Interviewer: The target is the CRISPR system Cms protein Csm2 from Negativicutes: MSEKETTNVVDQAESVIKNLKKNDKGTIGLKTSQIRKFLASVNVIRNKVLIAKGAQKNCDPLADVAVEVKMLKANLLYQAGREQGSDKFVNDFVQKSGLISKIDGVGKDYKKFDELCKYIEALVAFHKYYGGAD

The starting minibinder is: SEEERRLAEVRRLAREAAREVIEKGEEGQEEAFDLASRLVREAKRRGLDARRVFKVFLIVNLLNQ

Backbone model:
Amino acid sequence: MSEKETTNVVDQAESVIKNLKKNDKGTIGLKTSQIRKFLASVNVIRNKVLIAKGAQKNCDPLADVAVEVKMLKANLLYQAGREQGSDKFVNDFVQKSGLISKIDGVGKDYKKFDELCKYIEALVAFHKYYGGAD
Amino acid sequence: SEEERRLAEVRRLAREAAREVIEKGEEGQEEAFDLASRLVREAKRRGLDARRVFKVFLIVNLLNQ
Repeated sequence: MSEKETTNVVDQAESVIKNLKKNDKGTIGLKTSQIRKFLASVNVIRNKVLIAKGAQKNCDPLADVAVEVKMLKANLLYQAGREQGSDKFVNDFVQKSGLISKIDGVGKDYKKFDELCKYIEALVAFHKYYGGAD
Repeated sequence: SEEERRLAEVRRLAREAAREVIEKGEEGQEEAFDLASRLVREAKRRGLDARRVFKVFLIVNLLNQ
């Protein structure tokens, strides 16, 4: 990714985090464990892609992870749907981050997958910076 | 101007911190958030814009992944 594209991803992530729903204490209600668990799932996929890319540089580096990338969407929707209470912090995050659309847009495009990974890492970084709930 | 000088110092501090993460390789990346926290504290101690320092740090770190 270019420096301009990276800056755009970082700015988008910051805007999303700053506008997340806050709990009764005035802090971002989405918990650190929830967003970091999602990033961990993404990193497993990213590591598989990097191995495939090193071994097979000119074909489809996402071929072996196509199902796993689609399962990221299922995992997000599952976490949002199982959330207890009326606040719906996970659902708020899923909607404001636009992650469902971004995951759907990856397809076979390694550049979009790389963008997605960096976007999620930036979301986690800003969640910590702006004091997300534990 | 004074503001331009402070912005230049912000960028320098953030780039130095990001280079340290990159030079440590995989171990540095695992410690990136701890380093980012120390960087934010140092920026505040110097009267610098901590948000800007953190953002530059993050951008540089992501570019080298």

Designer: Every structure and effect on binding here is predicted by computation, not measured.

Interviewer: What would you expect from R15L in the binder?

Designer: Roughly unchanged predicted binding. R15, on helix 1, only grazes target E3, so little is lost when leucine finds no lasting partner.

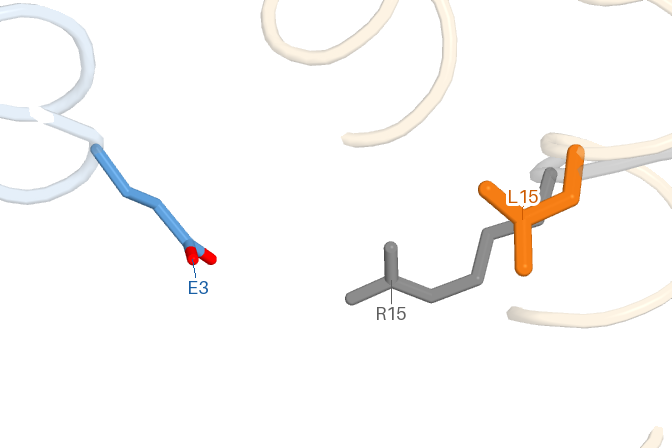
R15L near target E3, with the old side chain gray, the new one orange and target residues blue. Throughout, dashed lines are the polar contacts of just the one model drawn; the text counts only contacts that most of the models share.

Interviewer: Would L62D help or hurt?

Designer: Hurt badly, in the prediction. On helix 3, L62 rests against target T6, K118 and E121. Aspartate forms a salt bridge with K118 but sits near the target's negative D114, and the binder shifts position. Lost packing and repulsion may both contribute.

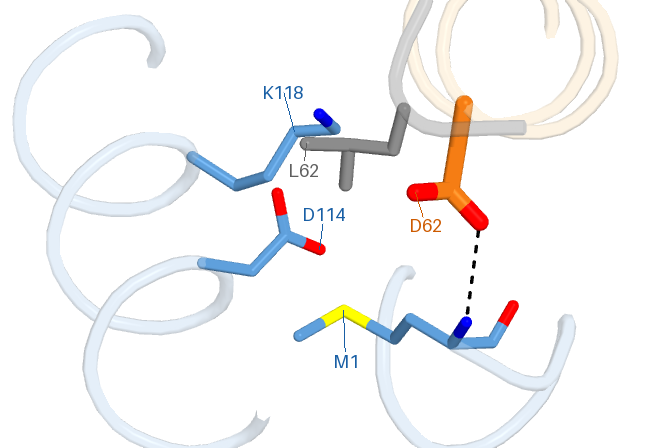
L62D with target M1, D114 and K118, the old binder overlaid on the new pose.

Interviewer: Predict how R5E affects complex formation.

Designer: It is predicted to make little difference. Neither side chain at this helix 1 position holds a target contact.

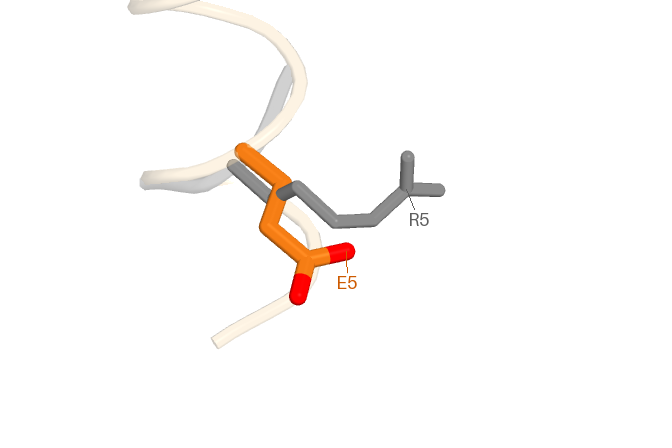
R5E, with no target residue near enough to draw.

Interviewer: Is binding enhanced in the R51W mutant?

Designer: No, predicted binding is greatly diminished. R51, on helix 3, makes a salt bridge with target E14 and a backbone hydrogen bond to target Y129. With bulky, uncharged tryptophan, no reliable binding arrangement emerges.

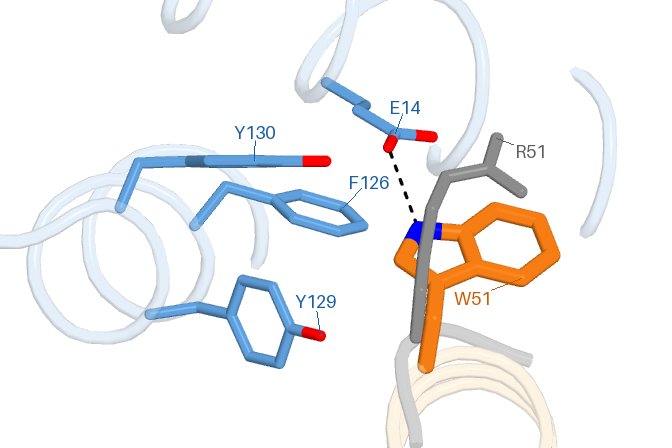
R51W with target E14, F126, Y129 and Y130.

Interviewer: Is K55Y tolerated without loss of affinity?

Designer: Yes, predicted affinity is about the same. Both residues lean from helix 3 onto target V10. Tyrosine replaces the salt bridge to target D11 with a hydrogen bond, apparently an even trade. The baseline keeps lysine, since only improvements carry forward.

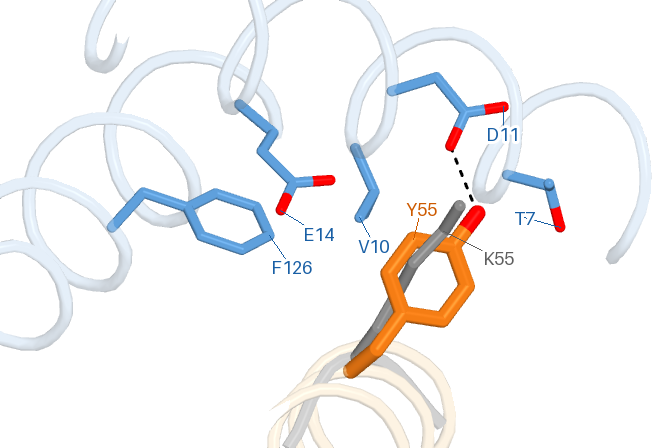
K55Y with target T7, V10, D11, E14 and F126.

Interviewer: Does F54I improve recognition of the target?

Designer: No, modelled recognition worsens sharply. The F54 ring, on helix 3, nestles against target A125, F126 and Y129. The mutant cannot be placed confidently, perhaps because isoleucine covers less of that patch.

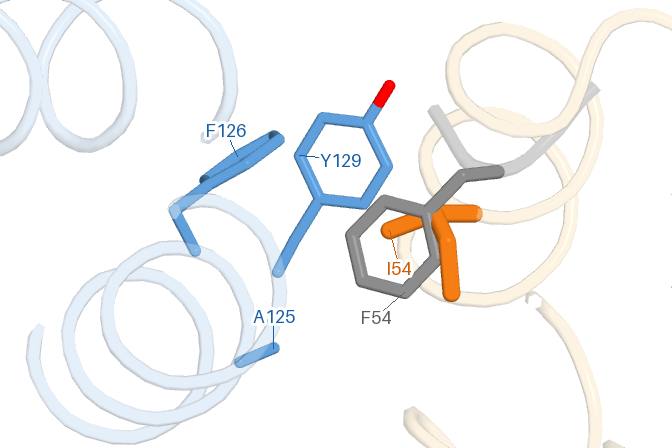
F54I with target A125, F126 and Y129.

Interviewer: What would you expect from L58E?

Designer: Expect much weaker binding. L58, on helix 3, lies among target V10, A122, A125 and F126. Glutamate yields no dependable complex, probably because burying a charge among nonpolar residues is costly.

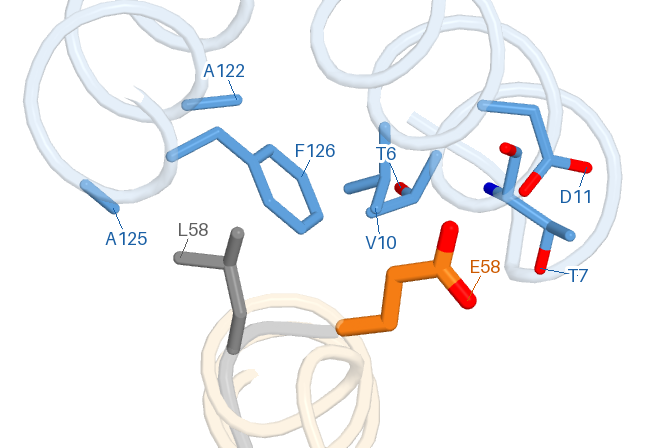
L58E overlaid on the earlier pose, with target residues including V10, A122, A125 and F126.

Interviewer: Would I59R help or hurt?

Designer: It is predicted to hurt severely. I59, on helix 3, covers target T7 and V10. With arginine the binder's placement is uncertain, which suggests a long, charged side chain fits poorly here.

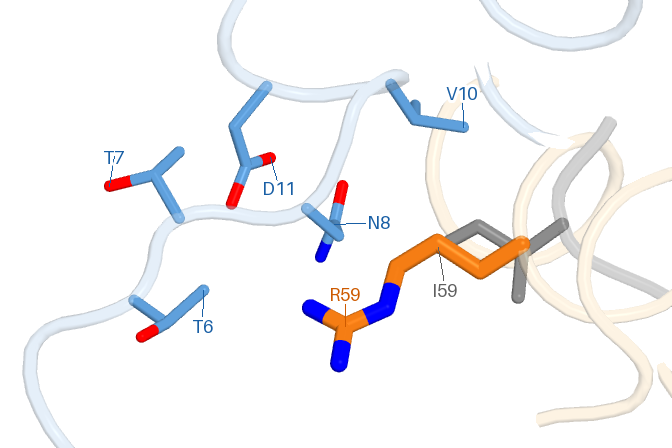
I59R with target T6, T7, N8, V10 and D11.

Interviewer: Predict the effect of L63A on complex formation.

Designer: Complex formation is predicted to be favoured, and this becomes the baseline. Near the end of helix 3, alanine retains leucine's contacts with target E3 and T6. Binder R15 and K55 gain salt bridges to target E3 and E14 respectively, and binder I59 reaches target T6. The smaller residue may let the helix settle closer.

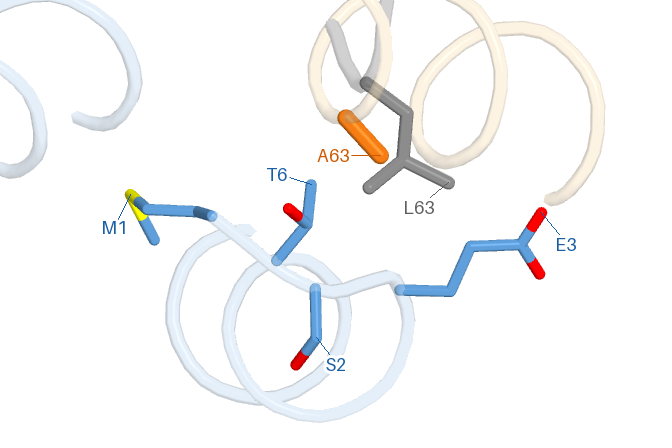
L63A with target M1, S2, E3 and T6.

Interviewer: Is binding enhanced by L62W?

Designer: No, computed binding falls steeply. Leucine fits beside target K118 and E121, whereas tryptophan gives no trustworthy arrangement. It is hydrophobic too, but plausibly too large.

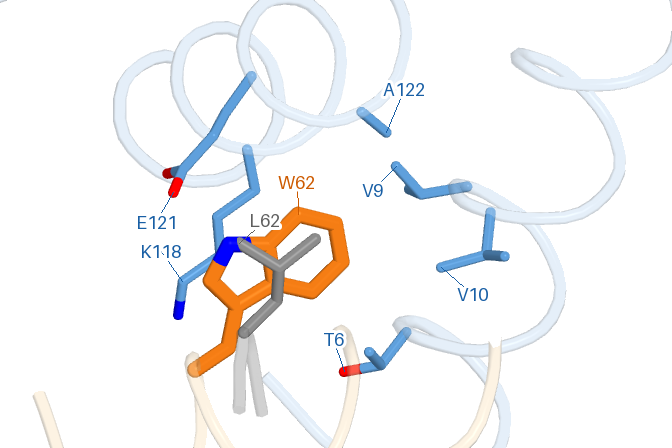
L62W with target T6, V9, V10, K118, E121 and A122.

Interviewer: Are R6F and E23A tolerated together?

Designer: Yes, and predicted affinity even improves greatly, so both join the baseline. Neither helix 1 position steadily touches the target, before or after. Elsewhere, binder Q29 gains packing against target L39 and hydrogen bonds to target N43 and E121, while binder R15 loses its salt bridge. The contacts don't reveal how the swaps cause this, or which matters.

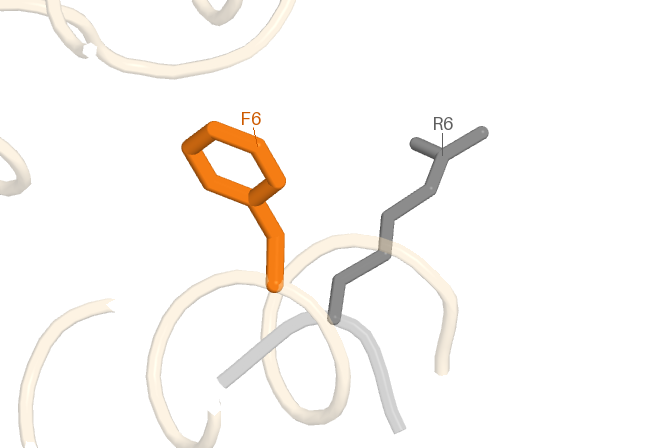
R6F, the old binder overlaid on the new pose, with no target residue near enough to draw.

Interviewer: Does F54I combined with N61V improve recognition?

Designer: No, predicted recognition is essentially unaffected. Isoleucine keeps only target Y129 of the ring's three partners, and valine, on helix 3, loses asparagine's faint touch on target E121. F54I is far more damaging in the starting design, so either the newer baseline or N61V may cushion it.

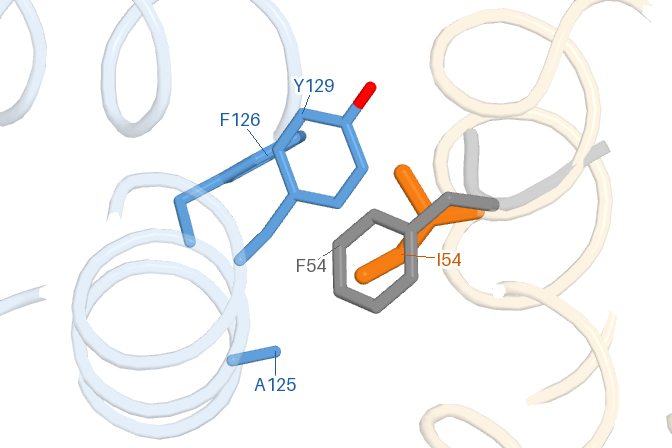
F54I with target A125, F126 and Y129.

Interviewer: What would you expect from F54V alone?

Designer: Expect far weaker binding. Valine retains only target F126, and binder Q29 and F33 lose some packing too. It is probably too small to stand in for the ring.

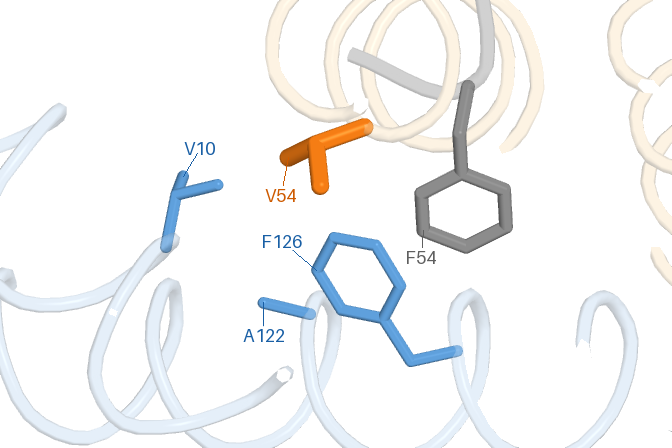
F54V with target V10, A122 and F126, the old binder overlaid on the new pose.

Interviewer: Would I59T help or hurt?

Designer: Neither, as modelled. In this baseline, I59 touches target E3, T6, T7 and V10, and threonine keeps T6 and T7. Its compact, branched shape may suffice where arginine's does not.

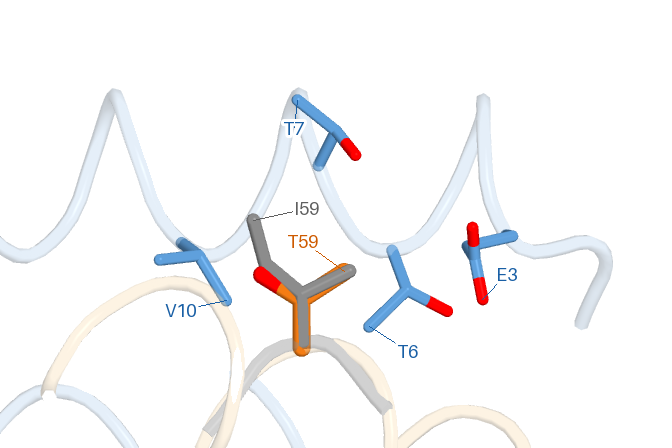
I59T with target E3, T6, T7 and V10.

Interviewer: Predict the outcome of A50E with N61S.

Designer: Complex formation is predicted to stay much the same. On helix 3, alanine and glutamate alike only brush target Y129, and serine gives up just a marginal contact with target E121.

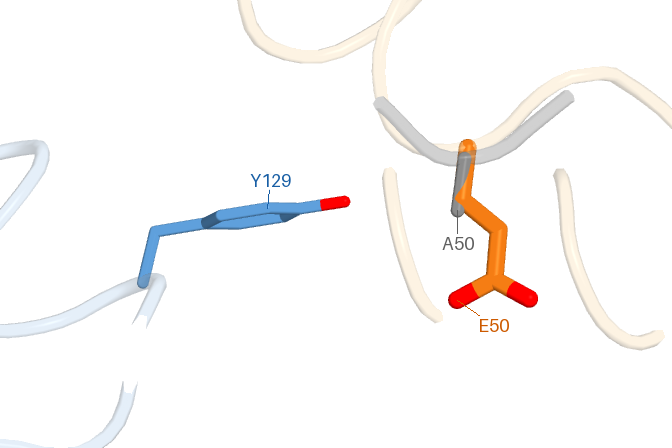
A50E with target Y129.

Interviewer: Is binding enhanced by V40I with F54Y?

Designer: No, predicted binding is essentially unaltered. Position 40, on helix 2, meets target Y129 either way. Tyrosine keeps the ring's three partners and adds a hydrogen bond to the backbone of target A125. Binder L58 loses target V10 and A122, possibly offsetting that gain.

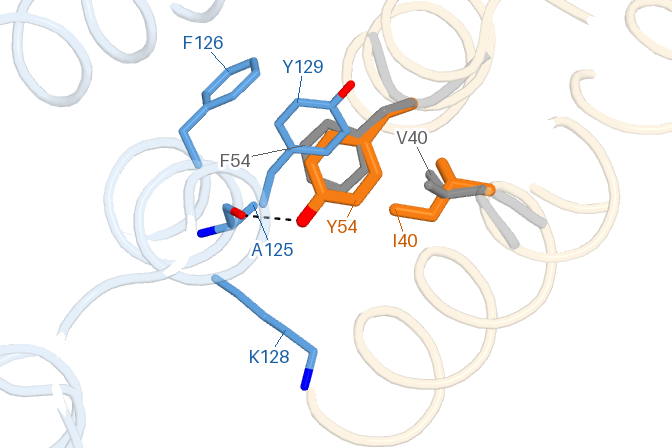
F54Y and V40I with target A125, F126, K128 and Y129.

Interviewer: Is the R51V and L62I mutant tolerated?

Designer: No, predicted affinity drops. Valine keeps the backbone hydrogen bond to target Y129 but loses the salt bridge to target E14. Isoleucine adds packing against target T6 and A122 but lacks leucine's backbone hydrogen bond to target K118. Binder Q29, F33 and D34 also shed contacts. Either swap could be responsible.

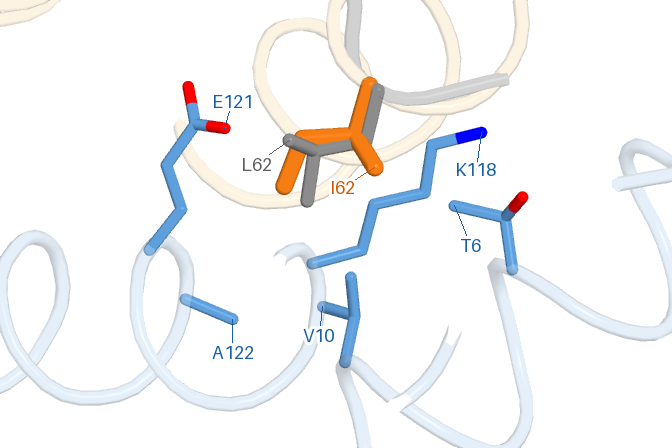
L62I with target T6, V10, K118, E121 and A122.

Interviewer: Do E30R and D34E improve recognition?

Designer: No, computed recognition hardly changes. On helix 2, E30 and D34 form salt bridges with target R36 and K128 respectively, and neither replacement keeps a steady contact. Those bridges may contribute little, perhaps because water competes for the charges.

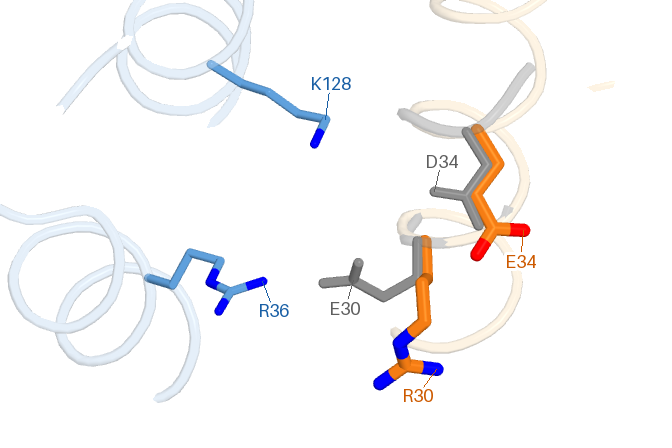
E30R and D34E with target R36 and K128.

Interviewer: Which design comes out best overall?

Designer: The one carrying R6F, E23A and L63A, predicted to bind far better than the start: SEEERFLAEVRRLAREAAREVIAKGEEGQEEAFDLASRLVREAKRRGLDARRVFKVFLIVNLANQ

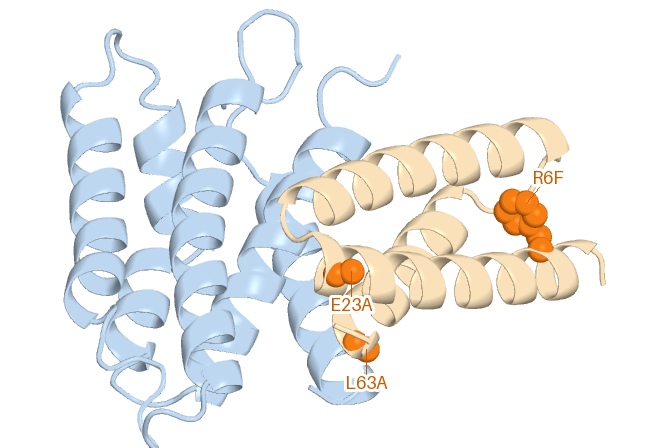
The final complex, target pale blue and binder pale orange, with side chains that differ from the start as orange spheres.

Interviewer: What does this target want from a binder?

Designer: The predictions favour a nonpolar face on helix 3. It has an aromatic ring at 54 against target A125, F126 and Y129, leucine at 58 over target V10 and A122, and leucine at 62 beside target K118 and E121. A compact branched residue suits 59, and alanine does better than leucine at 63.

Around that face, they favour arginine at 51 for target E14, and a residue at 55 able to bond with target D11. On helix 2, the best design has Q29 hydrogen bonding to target N43 and E121, and F33 covering target L39, V124 and A125. R6F and E23A are favoured as a pair, for reasons that remain unclear.

The predictions argue against acidic residues at 58 or 62, arginine at 59, tryptophan at 51 or 62, and shrinking 54, where valine is costly and isoleucine depends on the rest of the design.